Engineering a nanobody against a DUF5611 domain-containing protein

The nanobody covers a mixed surface on its target, a DUF5611 domain-containing protein from Candidatus Thermoplasmatota. One helical stretch offers valine, isoleucine and tryptophan side chains, another mixes methionines with charged residues, and neighboring strands and loops supply hydrogen-bonding groups.

Target sequence: MRSYSIKRGHKPDLNALIKKYFGAEGDVENGMEFVAEGIGKIHIKKEKNSILIETEPMPGDAGGVEIIKKWNDFLFEATGRTAKERKKLMEKEMTGK

Starting nanobody: EVQLLESGGGLVQPGGSLRLSCAASGFSISIYVMSWVRQAPGKGPEWVSGILVYYNIIYYADSVKGRFTISRDNSKNTLYLQMNSLRAEDTAVYYCAREDEEYLQEEFEYRGQGTLVTVSS

Residues are numbered sequentially along each chain, not by an antibody scheme. At the start, the binder's CDR1 loop lies against target Lys87, Met90, Glu91 and Met94. CDR2 reaches from target Arg2 and Tyr4 to Ile68 and Trp71, while CDR3 meets target Val65, Ile68, Asn72 and Lys87. All structures and outcomes are predictions drawn from a modeled interface, not measurements.

1. The variant with Y54I and I57V ranks better than the start and becomes the current lead. Binder Ile54 still touches target Arg2 but gives up the backbone hydrogen bond to it, along with contact with Tyr4 and Met90. Binder Val57 trades target Trp71 for Ile68. The pose shifts, and hydrogen bonds form from binder Ile31 to target Lys87 and from binder Tyr55 to target Tyr4. The local losses do not explain the gain, which may come from this repositioning.

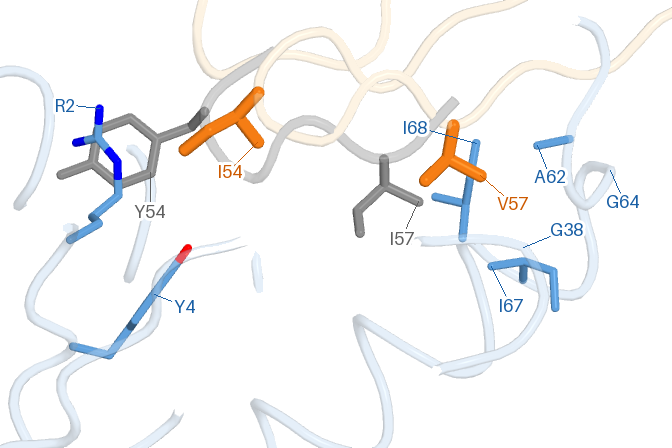
Y54I and I57V near target Arg2, Tyr4, Ile67 and Ile68, with old side chains in gray, new ones in orange and target residues in blue. Here and below, any dashes link polar atoms that lie close in one sampled model; a bond that most other predictions lack is treated as absent in the text.

2. Y55H together with V57I is predicted to boost binding, and both edits are carried forward. Binder His55 keeps the tyrosine's hydrogen bond to target Tyr4 and adds one to Thr55. The restored Ile57 regains target Trp71, which binder Leu52 now also touches. A compact ring with two nitrogens plausibly suits the neighboring hydroxyl groups, while isoleucine fills more space beside the tryptophan, but neither edit can be credited alone.

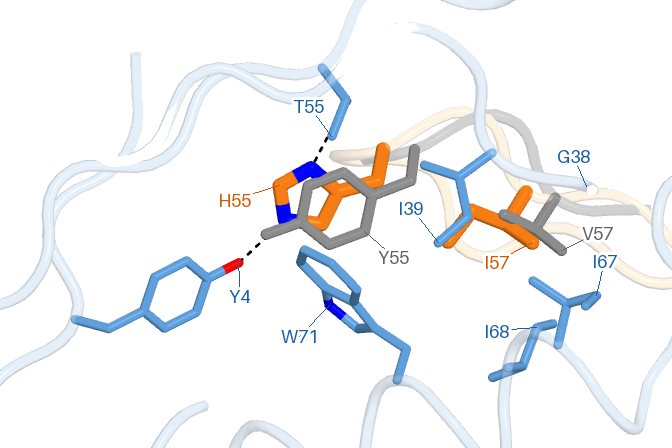
Y55H and V57I beside target Tyr4, Ile39, Thr55 and Trp71.

3. With L52N and H55Y, the design ranks far worse than the current lead. No reliable pose emerges, so the new contacts are unknown. In the lead, binder Leu52 rests against target Ile68 and Trp71. Since Tyr55 is accommodated in earlier designs, suspicion falls on placing polar asparagine against that hydrophobic surface.

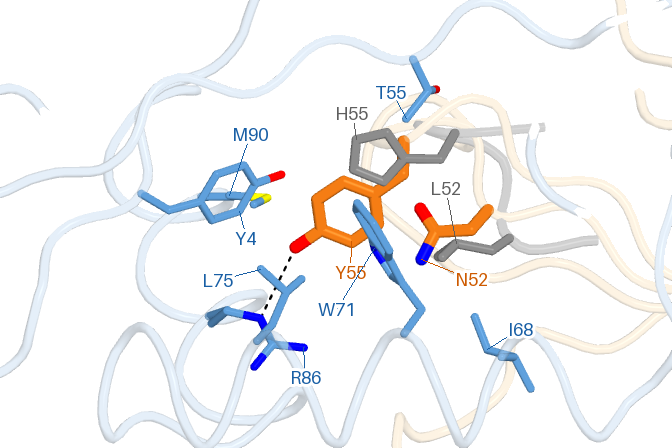
L52N and H55Y with target Tyr4, Thr55, Ile68 and Trp71.

4. Pairing Y32N with Y59H is predicted to diminish binding greatly. Binder Asn32 hydrogen-bonds to target Lys87 but loses the tyrosine's bond to Glu91 and its packing against both residues. Binder His59 retains target Val65 and Ile68 but not Gly64, and binder Arg98 comes near the like-charged target Lys87. The smaller side chains probably cover these helices less well.

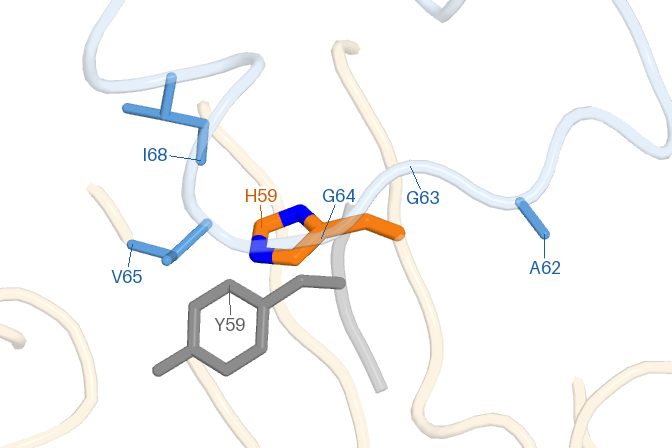
Y59H next to target Gly64, Val65 and Ile68.

5. L104I and Q105V give a variant that ranks far worse. In the current lead, binder Leu104 lies across target Val65, Ile68 and Lys69, and binder Gln105 also touches Val65. Neither replacement holds a steady contact. Both branch close to the backbone, which suggests that hydrophobicity is not enough here without suitable shape and reach.

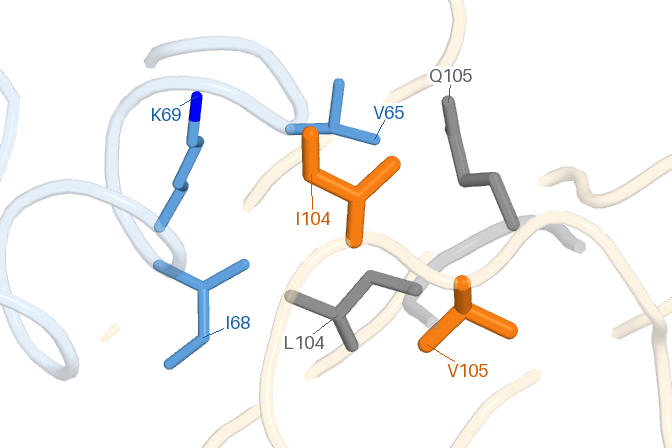
L104I and Q105V with target Val65, Ile68 and Lys69.

6. The combination of I57L and Y59L ranks worse. Binder Ile57 fits among target Ile39, Ile67, Ile68 and Trp71, whereas its isomer leucine reaches only Ile39. Binder Leu59 keeps the tyrosine's partners and adds target Ala62. A new salt bridge between binder Lys65 and target Asp61 does not rescue the variant, and poorer filling at position 57 is a likely cost.

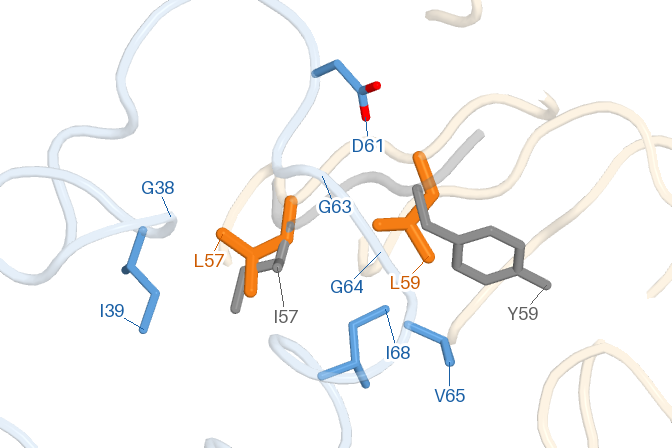
I57L and Y59L among target Ile39, Asp61, Val65 and Ile68.

7. Introducing I57W and E102H is predicted to diminish binding sharply. Binder Trp57 keeps target Ile39 and Trp71, touches Pro57 and hydrogen-bonds to Thr55, but leaves Ile67 and Ile68. The pose shifts, and binder His55 loses a hydrogen bond to target Thr55. Binder position 102 has little contact before or after, so the bulky indole is the likelier source of disruption.

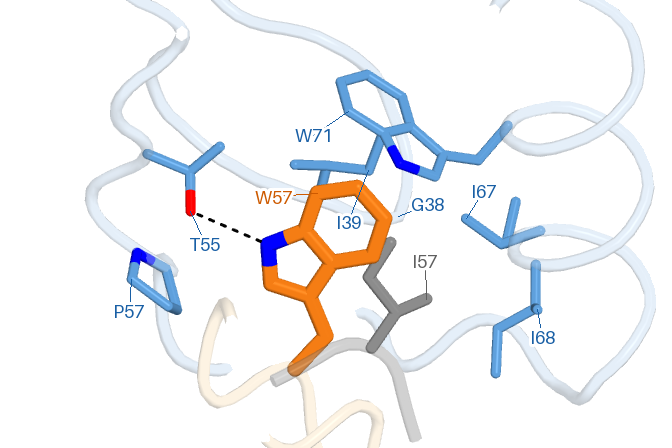
I57W amid target Ile39, Thr55, Pro57, Ile67, Ile68 and Trp71.

8. The variant carrying S30D and I54Y ranks better and becomes the current lead. Binder Ser30 only grazes target Met94, whereas Asp30 forms a salt bridge and a backbone hydrogen bond with target Arg2. Binder Ile54 touches only that arginine, but Tyr54 hydrogen-bonds to target Glu54 and to the backbone of Met1 and Arg2. Both edits supply polar partners for the region around the target's N-terminus, and either or both may account for the gain.

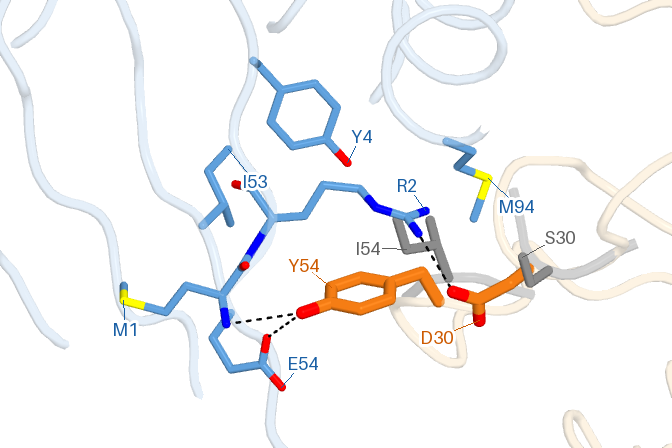
S30D and I54Y near target Met1, Arg2, Glu54 and Met94.

9. Y32W with Y59K ranks far worse than the new lead. Binder Trp32 stays against target Lys87 but lacks the tyrosine's hydrogen bond to Glu91. Binder Lys59 still meets target Gly64, Val65 and Ile68, although a flexible, charged chain probably suits this nonpolar patch less than a ring does. As in variant 4, the two tyrosines change together, so their contributions cannot be separated.

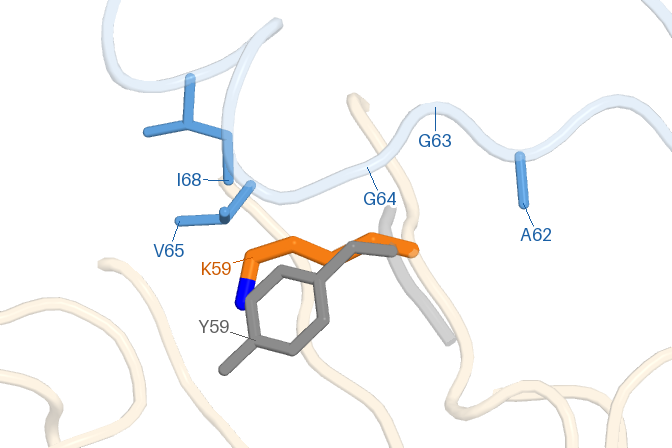
Y59K alongside target Gly64, Val65 and Ile68.

10. Together, S28D and N56S are predicted to diminish binding. Each position keeps its partner, target Met94 for binder residue 28 and target Pro57 for residue 56. Elsewhere, new backbone hydrogen bonds appear, while those from binder Ile31 to target Lys87 and from the binder's Glu101 to target Asn72 are lost. This mixed exchange offers no clear explanation.

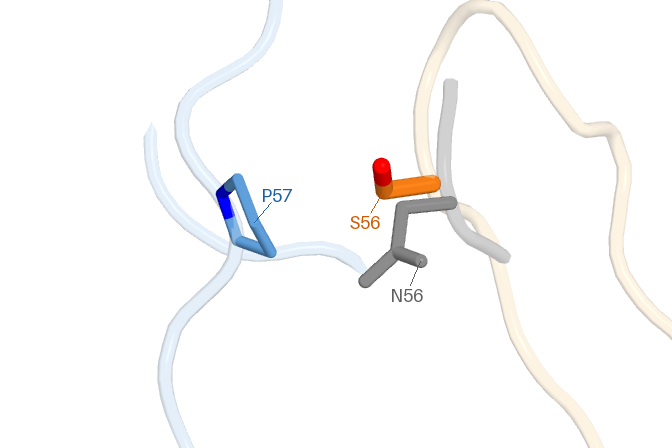
N56S beside target Pro57.

11. A variant bearing L104F and Q105L ranks worse. Binder Phe104 touches target Ile68 but misses Val65 and Lys69, both of which leucine reaches. Binder Leu105 preserves the glutamine's contact with target Val65. The flat ring seems to follow this helix less closely than leucine, despite its greater size.

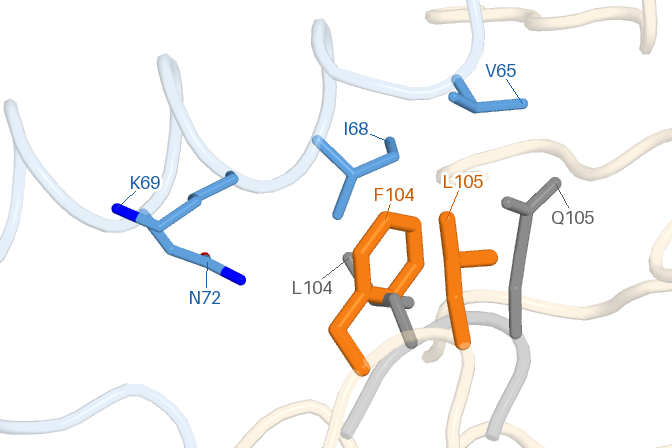
L104F and Q105L facing target Val65, Ile68, Lys69 and Asn72.

12. F27M and N56F leave the ranking about the same, and the current lead stands. Binder Phe27 only brushes target Glu91, and Met27 has no lasting contact. Binder Phe56 leans on target Pro57 just as asparagine does. These positions appear to tolerate some change, with no evident reward for a larger side chain at 56.

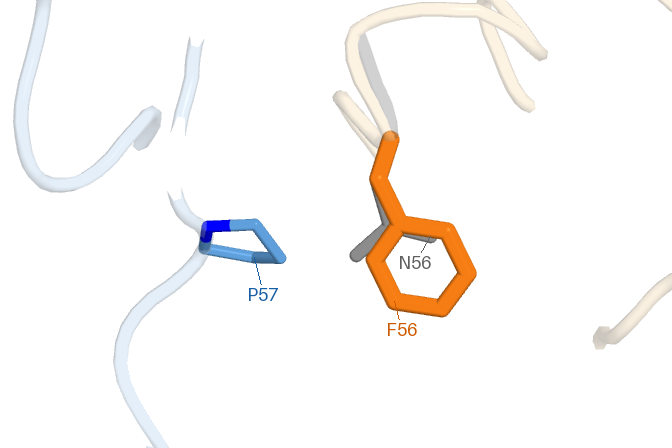
N56F next to target Pro57.

13. Combining Y54M and L104E is predicted to diminish binding. Binder Met54 lies against target Arg2, Tyr4 and Met90 but loses the tyrosine's hydrogen bonds, and binder Asp30 loses its backbone bond to Arg2. Binder Glu104 no longer holds target Val65, Ile68 or Lys69. Removing a hydroxyl from a polar site and bringing charge to a largely nonpolar one may both contribute.

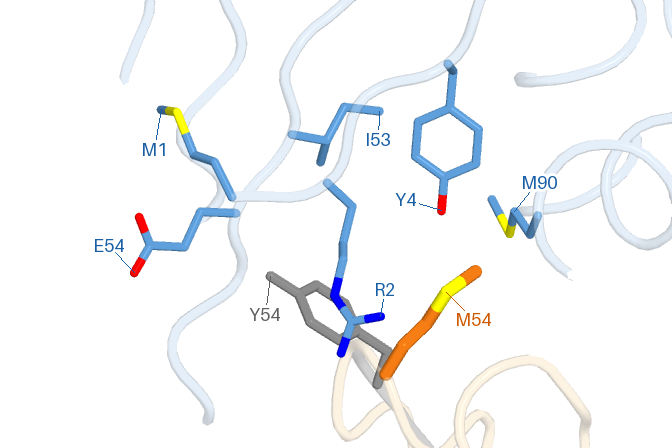
Y54M among target Met1, Arg2, Tyr4, Glu54 and Met90.

14. With L52K and L104A, the design ranks far worse. Binder Leu52 sits against target Trp71, whereas Lys52 only skims it and Ile68. Binder Ala104 keeps none of the leucine's contacts, and the pose shifts. A charge at one position and a truncation at the other probably loosen the hold on the same hydrophobic helix.

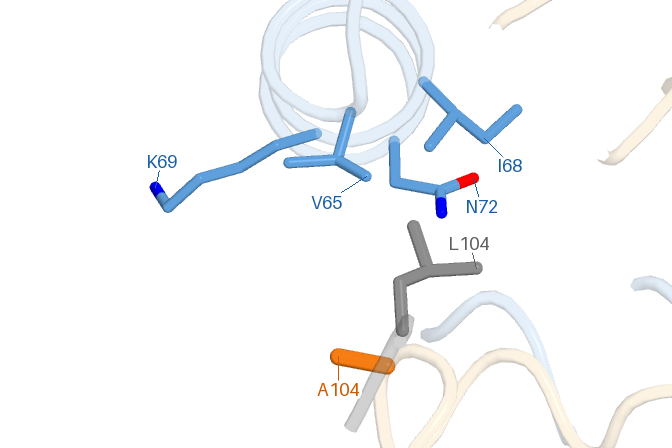
L104A with target Val65, Ile68, Lys69 and Asn72.

15. The pair L52V and H55V also ranks far worse. The binder cannot be placed with confidence, so only the lead's contacts can guide interpretation. Valine lacks the side-chain groups with which binder His55 hydrogen-bonds to target Tyr4 and Thr55, and at binder position 52 it may be too short to reach target Trp71.

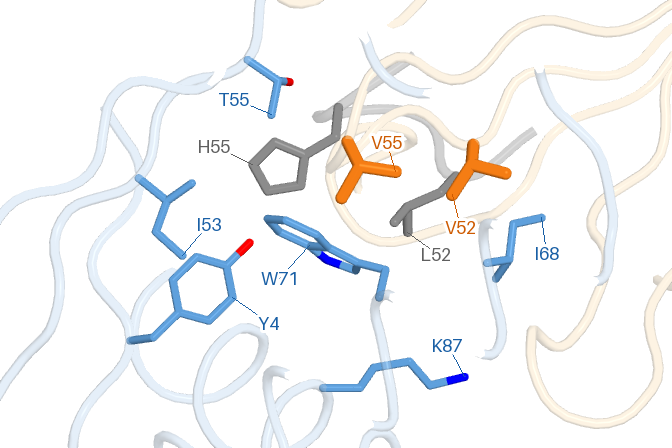
L52V and H55V near target Tyr4, Ile53, Thr55 and Trp71.

16. I31L plus E101M is predicted to diminish binding. Binder Leu31 keeps target Met94 but loses Met90, Glu91 and the backbone hydrogen bond to Lys87. Binder Met101 still touches target Ala83, without the glutamate's salt bridge to Lys87 or hydrogen bond to Asn72. Binder Glu109 now pairs with that lysine, but binder Arg98 brings a like charge close, and the rearrangement apparently falls short.

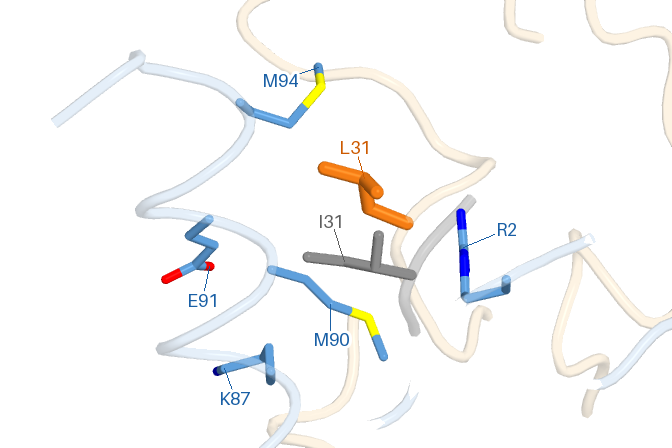
I31L beside target Lys87, Met90, Glu91 and Met94.

17. When I31L is paired with L104D, the variant ranks far worse. Binder Leu31 touches target Met90 and Met94 but again loses Lys87 and Glu91. Binder Asp104 makes no stable contact, and binder Glu101 loses its hydrogen bond to target Asn72. The larger drop than in variant 16 suggests that a short, charged side chain is a costly substitute for Leu104, although neither edit is tested alone.

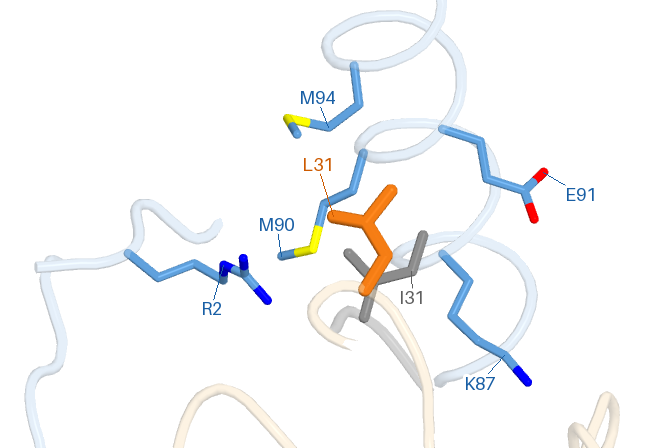
I31L with target Arg2, Lys87, Met90, Glu91 and Met94.

The best design overall is variant 8, which ranks far better than the start and has a confidently predicted interface. Because binder positions 54 and 57 return to their original residues, its net edits are S30D and Y55H.

Final nanobody: EVQLLESGGGLVQPGGSLRLSCAASGFSIDIYVMSWVRQAPGKGPEWVSGILVYHNIIYYADSVKGRFTISRDNSKNTLYLQMNSLRAEDTAVYYCAREDEEYLQEEFEYRGQGTLVTVSS

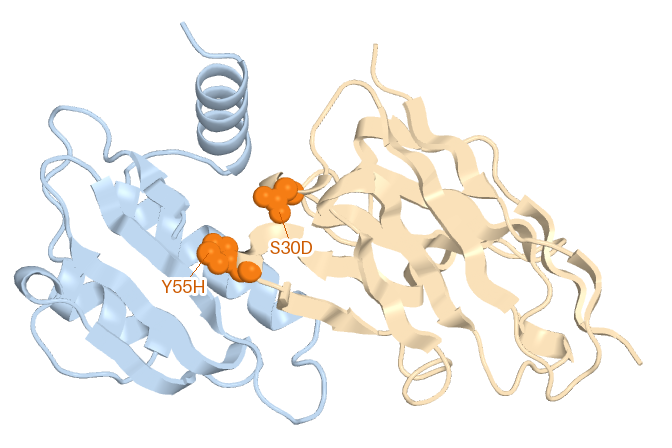
The whole final complex, with the target in pale blue, the binder in pale orange and the side chains changed by S30D and Y55H as orange spheres.

The predictions favor a binder with closely fitted hydrophobic side chains against target Val65, Ile67, Ile68 and Trp71. Binder Leu52, Ile57 and Leu104 provide medium-sized aliphatic groups there, and Tyr59 adds an aromatic ring. Shape seems to matter as much as hydrophobicity, since every variant replacing Leu104 ranks lower, whether the substitute is nonpolar or charged.

Around this center, the predictions favor matched polar partners: binder His55 for target Tyr4 and Thr55, an acidic Asp30 for target Arg2, and Tyr54 for the target's N-terminal backbone and Glu54. On the other helical stretch, binder Ile31 covers target Met90 and Met94, Tyr32 hydrogen-bonds to target Glu91, and an acidic Glu101 links target Lys87 with Asn72.

The changes to avoid, by these predictions, are polar or shortened side chains at binder position 52, leucine or tryptophan at 57, charge at 59 or 104, and the loss of hydrogen bonds at 32, 55 or 101. Because the edits come in pairs, each single-position preference remains an inference.